User: How does this 63-residue minibinder sit on its target, a DinB family protein from Coxiella burnetii?

Target: MKMNVIKMANNYFEYNRWANRQLLTDLKTAGAVYDKALPISFGSFHQLLMHIYYYDVKVYKKIVKKKLNPEINKNIDRDSLFELIDQYSTKWLDWARGLYNNHSNLDSNVILELSDLYNHNIYHRGQISAALAMLDYPSTSLDIYVYREQMRANAVDA

Starting design: SDEEEKDRLFFAIMDYFSAEFEALNREFQEIVAKGNNTEEDTQEYLRKNQELWDQQYAALEGI

Co-folded model of the target and the binder:
């Protein structure tokens, strides 16, 4: 089957939600380390996730919904932030699925923005995953190859 | 419109602080790359990092 840009966007956002869910599950085991000031980008796991959330919202607002009022709360707790990240992963996937129904063509500027978002999320998830492993916490592989093998296994069992 | 101006301010704030965080991270990475970083260097990075977060949050609340 020929791959096209709409199919690539759908595959990307399916992976993105899967990867976020794996990472957030591992972070639930971090206990007191989750909020600890660490010499990692943005200063802690919580703050690095805040950056991921803000970047995700920025791109979503720019590309999909210009009149979006994002939740801004410096005291947001872990579980509420996790819920927001999962909500935006789902919003992105719903948007990508809608491209099929609208016979949409993505212009090159949108494709570049999506590529930047994809790489940004992989980059920062990798930072969190590596830091968890260095601190001896569970760190599930987020390699896209692992995801694809898991999807093949699920398709055989269905 | 008021909504268009709020959107413009949102993007400007996000872009400004992205550059500030990148500059801070680069400064710290250069210290680490020399191989002689100290605990005081780490605490300075963390203090500056928190200051940027406080500033970004305050700017976003002002919209």
């Amino acid at each position: 089957m020929k791959m096209n840009v709409i199919k690539m966007a759908n595959n990307y956002f399916e992976y993105n939600r899967w990867a976020n869910r794996q990472l957030l599950t591992d972070l639930k085991t971090a206990g007191a380390v989750y909020d600890k000031a660490l010499p990692i980008s943005f200063g802690s796991f919580h703050q690095l996730l805040m950056h991921i959330y803000y970047y995700d919202v920025k791109v979503y607002k720019k590309i999909v919904k210009k009149k979006l009022n994002p939740e801004i709360n410096k005291n947001i707790d872990r579980d509420s932030l996790f819920e927001l990240i999962d909500q935006y992963s789902t919003k992105w996937l719903d948007w990508a699925r809608g491209l099929y129904n609208n016979h949409s063509n993505l212009d090159s500027n949108v494709i570049l923005e999506l590529s930047d978002l994809y790489n940004h999320n992989i980059y920062h998830r990798g930072q969190i995953s590596a830091a968890l492993a260095m601190l001896d916490y569970p760190s599930t592989s987020l390699d896209i190859y692992v995801y694809r093998e898991q999807m093949r296994a699920n398709a055989v069992d269905a | 419109s008021d909504e268009e101006e709020k959107d413009r301010l949102f993007f400007a704030i996000m872009d400004y602080f992205s550059a500030e965080f990148e500059a801070l991270n680069r400064e710290f990475q250069e210290i680490v790359a020399k191989g002689n970083n100290t605990e005081e260097d780490t605490q300075e990075y963390l203090r500056k990092n928190q200051e940027l977060w406080d500033q970004q949050y305050a700017a976003l609340e002002g919209i």

Advisor: It uses two helices. Helix 1 lays acidic and hydrophobic side chains along the target's lysines K58, K61, K62 and K67. Helix 2 runs from the target's A37–G43 loop past Y54 to I72. All structures and binding effects here are computed, with none measured. Each round is compared with the reference, the best design so far.

User: What does L60F do on helix 2?

Advisor: It is predicted to diminish binding sharply. The binder's L60 rests against target Y54 and I72, whereas the variant cannot be placed reliably. The ring may be too bulky there.

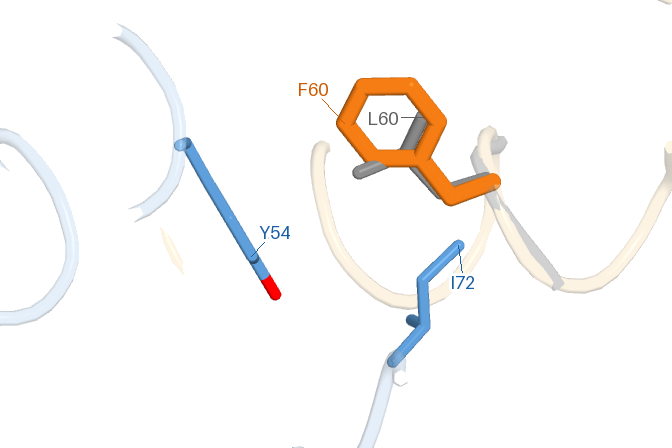
L60F overlaid on the reference pose, with the old side chain gray, the new one orange, and target Y54 and I72 blue. Only one of the repeated predictions is pictured each time, with dashes for its possible hydrogen bonds; the description keeps to bonds found in a majority of the models.

User: And W53S, on the same helix?

Advisor: This swap is also predicted to diminish binding greatly. The tryptophan touches target F42, Q47, M50, H51 and Y54 and hydrogen-bonds to the F42 backbone. Serine yields no dependable pose, probably because it leaves that space empty.

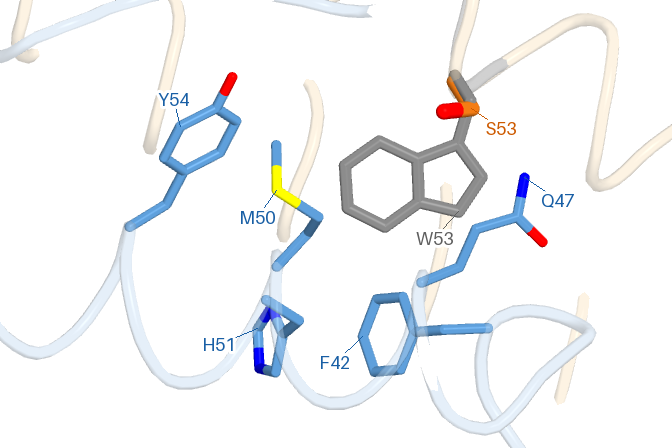
W53S overlaid on the reference pose, among target F42, Q47, M50, H51 and Y54.

User: What about F10Y+D15N+L60Y, across both helices?

Advisor: Together they are predicted to diminish binding, so the start remains the reference. Originally, binder F10 meets target K58 and K61, binder D15 pairs with K58's charge, and binder L60 touches target Y54 and I72. The new pose is uncertain, and no single swap can be blamed.

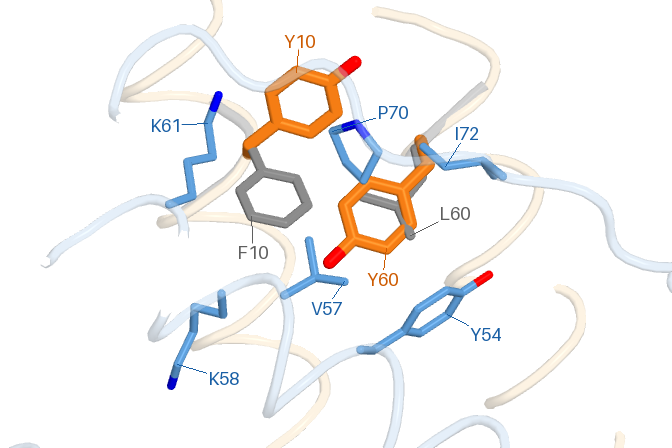
F10Y and L60Y overlaid on the reference pose, near target Y54, K58, K61 and I72.

User: How does F28Y fare on helix 1?

Advisor: It is predicted to boost binding and joins the reference. Either ring lies against P39 in the target's loop, so the contacts don't explain the gain.

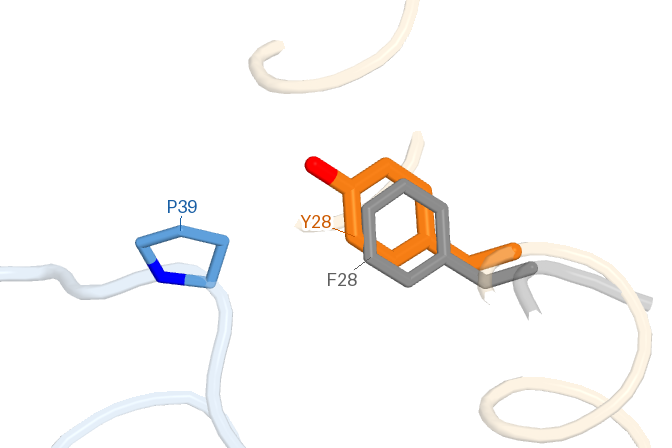
F28Y beside target P39.

User: And F11I, earlier in that helix?

Advisor: A boost in binding is predicted, and the swap is kept. Phenylalanine touches target K58, K61 and K62, while isoleucine keeps only K58 and K62. The smaller, branched group may fit the lysines' hydrocarbon stems more comfortably.

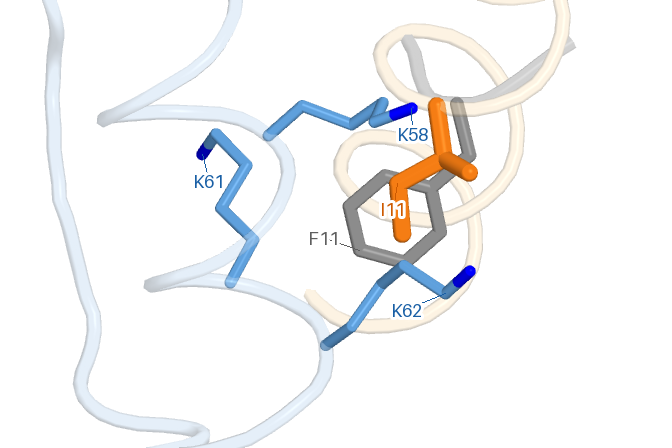
F11I with target K58, K61 and K62.

User: What happens with Y45I on helix 2?

Advisor: Predicted binding diminishes steeply, so tyrosine stays. It covers target P39 and I40 and hydrogen-bonds to the I40 backbone. Isoleucine makes no lasting contact, presumably lacking both the reach and the hydroxyl.

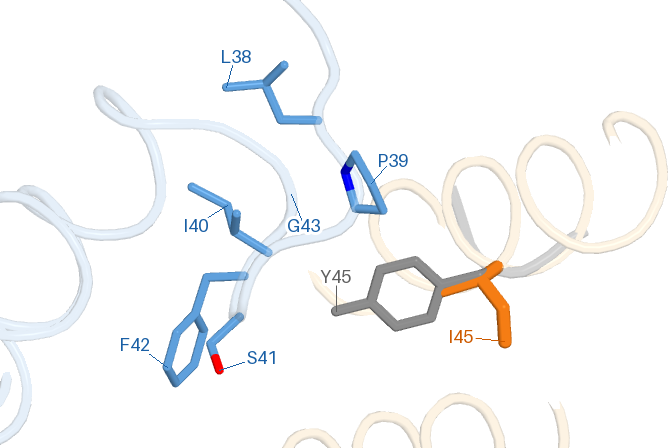
Y45I by the target loop from L38 to G43.

User: What about D7E, near the start of helix 1?

Advisor: It is predicted to diminish binding strongly and is dropped. Both acids form a salt bridge with target K61, though binder Y57 loses contact with target Y54. The extra length might disturb the fit elsewhere, but the local contacts offer no explanation.

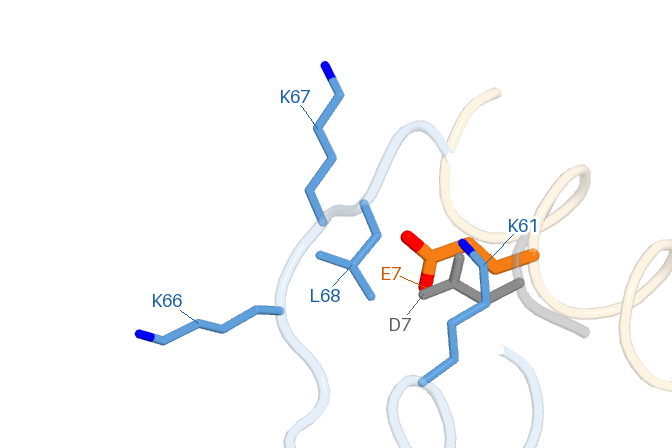
D7E near target K61, K66 and K67.

User: And W53L?

Advisor: Leucine is predicted to diminish binding severely, so tryptophan remains. Of its target partners only Y54 is left, the backbone hydrogen bond disappears, and binder Q50 loses its bond to target Q47. Along with the serine result, this suggests that the site needs a large ring, with hydrophobicity alone falling short.

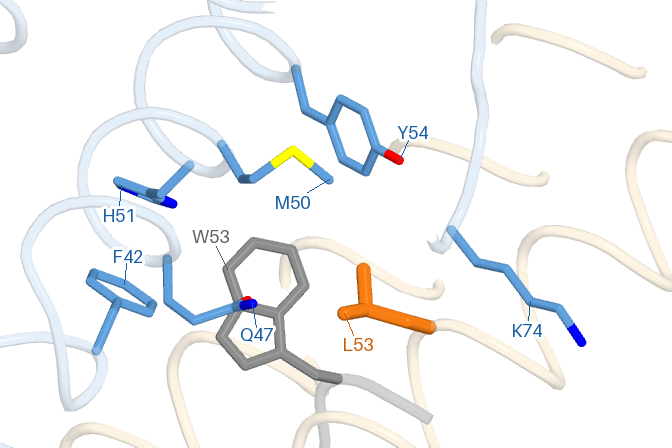
W53L among target F42, Q47, M50, H51 and Y54.

User: How does F10D compare?

Advisor: Binding is predicted to diminish, leaving the reference unchanged. The phenylalanine now spans target Y54, V57, K58, K61 and P70. Aspartate trades that for a salt bridge to K61, while binder Q56 gains contact with target Y54. A charge pair seems a poor substitute for such broad packing.

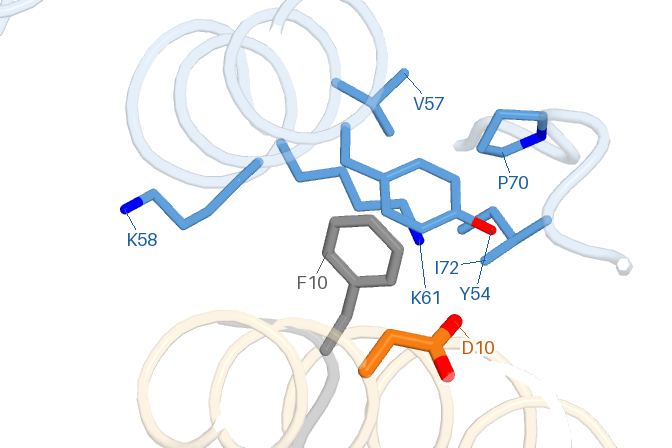
F10D facing target Y54, V57, K58, K61 and P70.

User: What does N25F do on helix 1?

Advisor: It is predicted to boost binding and is carried forward. Asparagine only grazes target S41, whereas phenylalanine settles against I40 and S41, probably burying more of the loop.

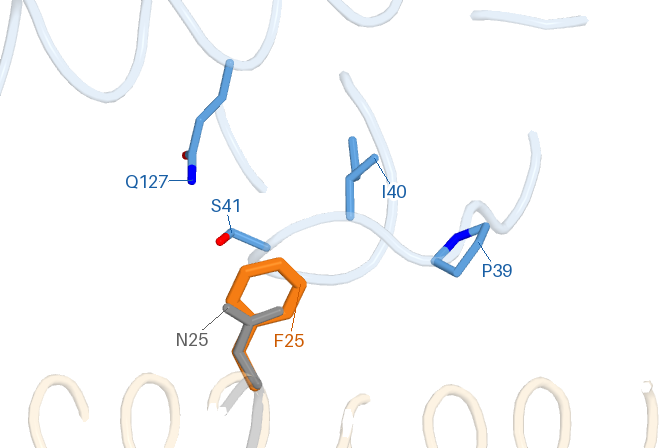
N25F beside target I40 and S41.

User: And D7Y?

Advisor: This swap is predicted to diminish binding greatly and is left out. Tyrosine still touches target K61 but cannot form the salt bridge. The binder shifts, its M14 leaving target K58 and its W53 leaving target Y54. Given the glutamate result, both charge and short length seem to matter.

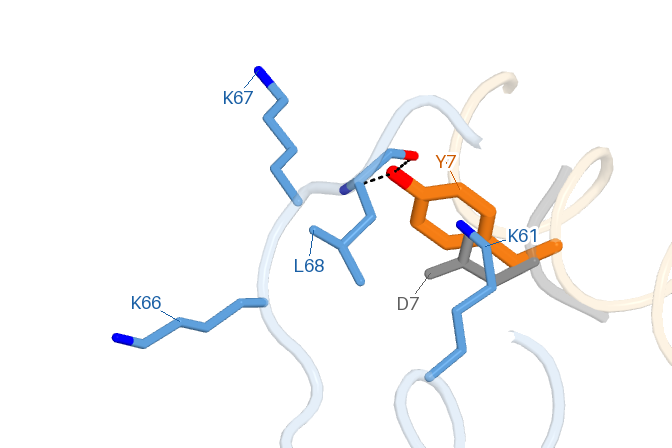
D7Y near target K61, K66 and K67.

User: What comes of L9K+M14V+F21L, all on helix 1?

Advisor: The trio is predicted to boost binding and enters the reference. Position 9 has no stable target contact either way. Valine keeps target Y54 but gives up K58, and leucine meets target F42 as phenylalanine does. Elsewhere, binder F10 picks up target P70, binder S18 hydrogen-bonds to target H51, and target F42 gains packing from binder E22 while losing it from N49. Smaller side chains may let the helix settle, but this round cannot assign individual credit.

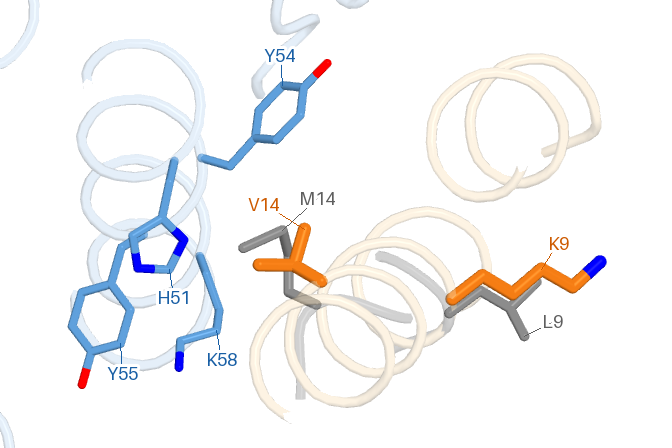
M14V and L9K, with target H51, Y54, Y55 and K58.

User: What if V14I follows?

Advisor: Predicted binding is essentially unchanged, so valine stays. Isoleucine reaches target K58 as well as Y54, but that extra contact appears to add little.

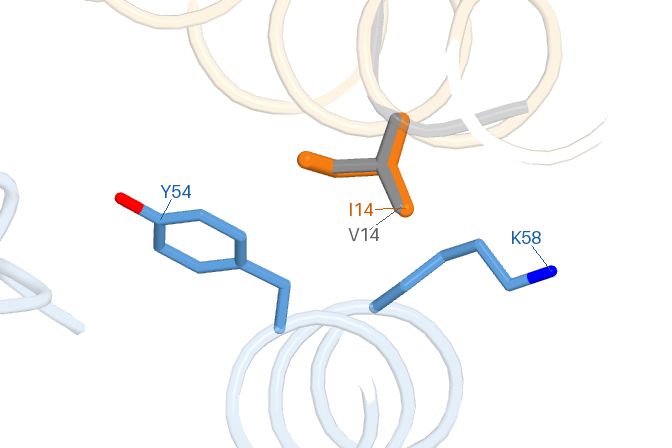
V14I against target Y54 and K58.

User: And S18H, a turn along the helix?

Advisor: Binding is predicted to hold about level, and serine is retained. Histidine replaces the hydrogen bond to target H51 with packing against H51 and Y55, and binder N49 again nestles against target F42. The gains and loss may cancel.

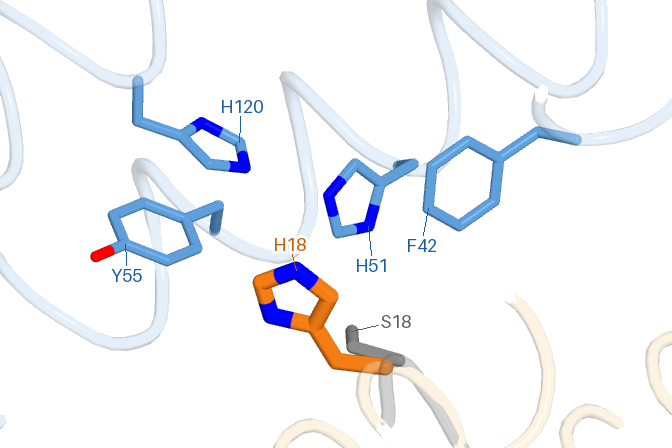
S18H near target F42, H51 and Y55.

User: What about E61R, at the end of helix 2?

Advisor: It makes no appreciable difference to predicted binding and is not adopted. Either side chain merely brushes target I72. A salt bridge appears between binder D54 and target K74 without evident benefit.

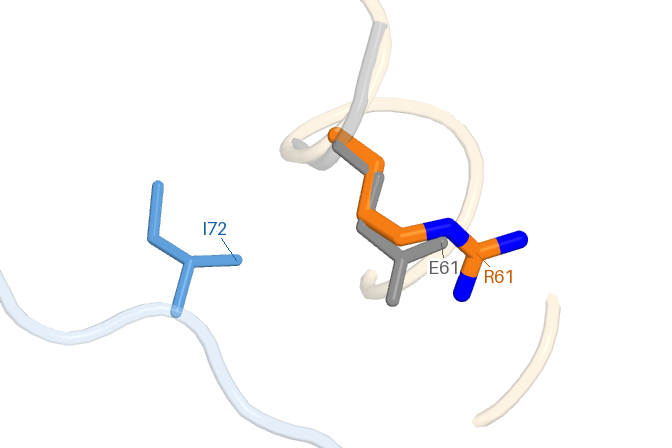
E61R beside target I72.

User: How does F10L+S18I+E22A do on helix 1?

Advisor: The combination is predicted to diminish binding, so the reference stands. On the target, leucine keeps V57 and K61 and adds I72, but loses Y54, K58 and P70. Isoleucine exchanges the H51 hydrogen bond for contact with target H51 and Y55, and alanine lets go of target F42. New contacts from binder N49, Y57 and E61 to target Q47, N75 and K74, respectively, apparently don't compensate. Each swap's share is unresolved.

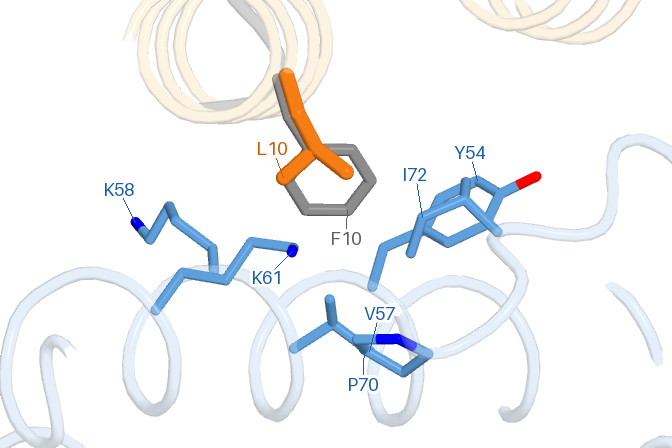
F10L among target Y54, V57, K58, K61, P70 and I72.

User: Which design comes out best overall?

Advisor: The one carrying L9K+F11I+M14V+F21L+N25F+F28Y. It is predicted to bind far better than the start, with a confidently modelled interface.

Its sequence: SDEEEKDRKFIAIVDYFSAELEALFREYQEIVAKGNNTEEDTQEYLRKNQELWDQQYAALEGI

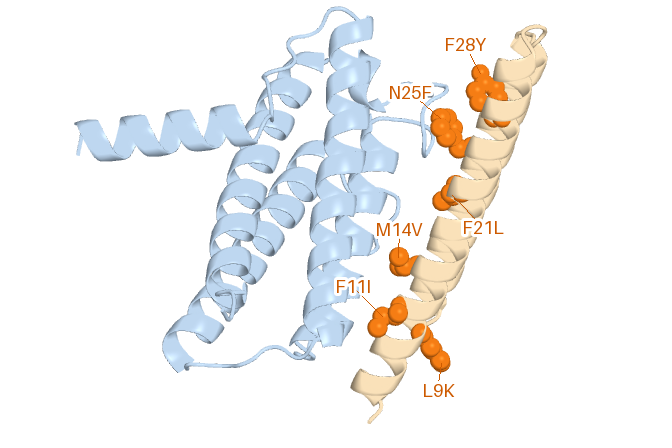
The whole final complex, with the target pale blue, the binder pale orange, and side chains that differ from the start as orange spheres.

User: So what does this target want from a binder?

Advisor: The predictions favor a central tryptophan at binder position 53, filling the space among target F42, Q47, M50, H51 and Y54 and bonding to the backbone. The target's P39–S41 loop suits aromatics, supplied by binder F25, Y28 and Y45, the last adding another backbone hydrogen bond.

Along the target's lysines, the favored binder mixes charge and packing: a short acid at 7, a broad phenylalanine at 10 and a compact isoleucine at 11, with D15 keeping its salt bridge. Modest hydrophobic side chains serve at 14, 21 and 60, while 18 and 61 tolerate the single swaps tried.

The predictions argue against shrinking binder W53 or Y45, putting an acid in place of F10, lengthening D7 even with its charge intact, and placing an aromatic ring at 60.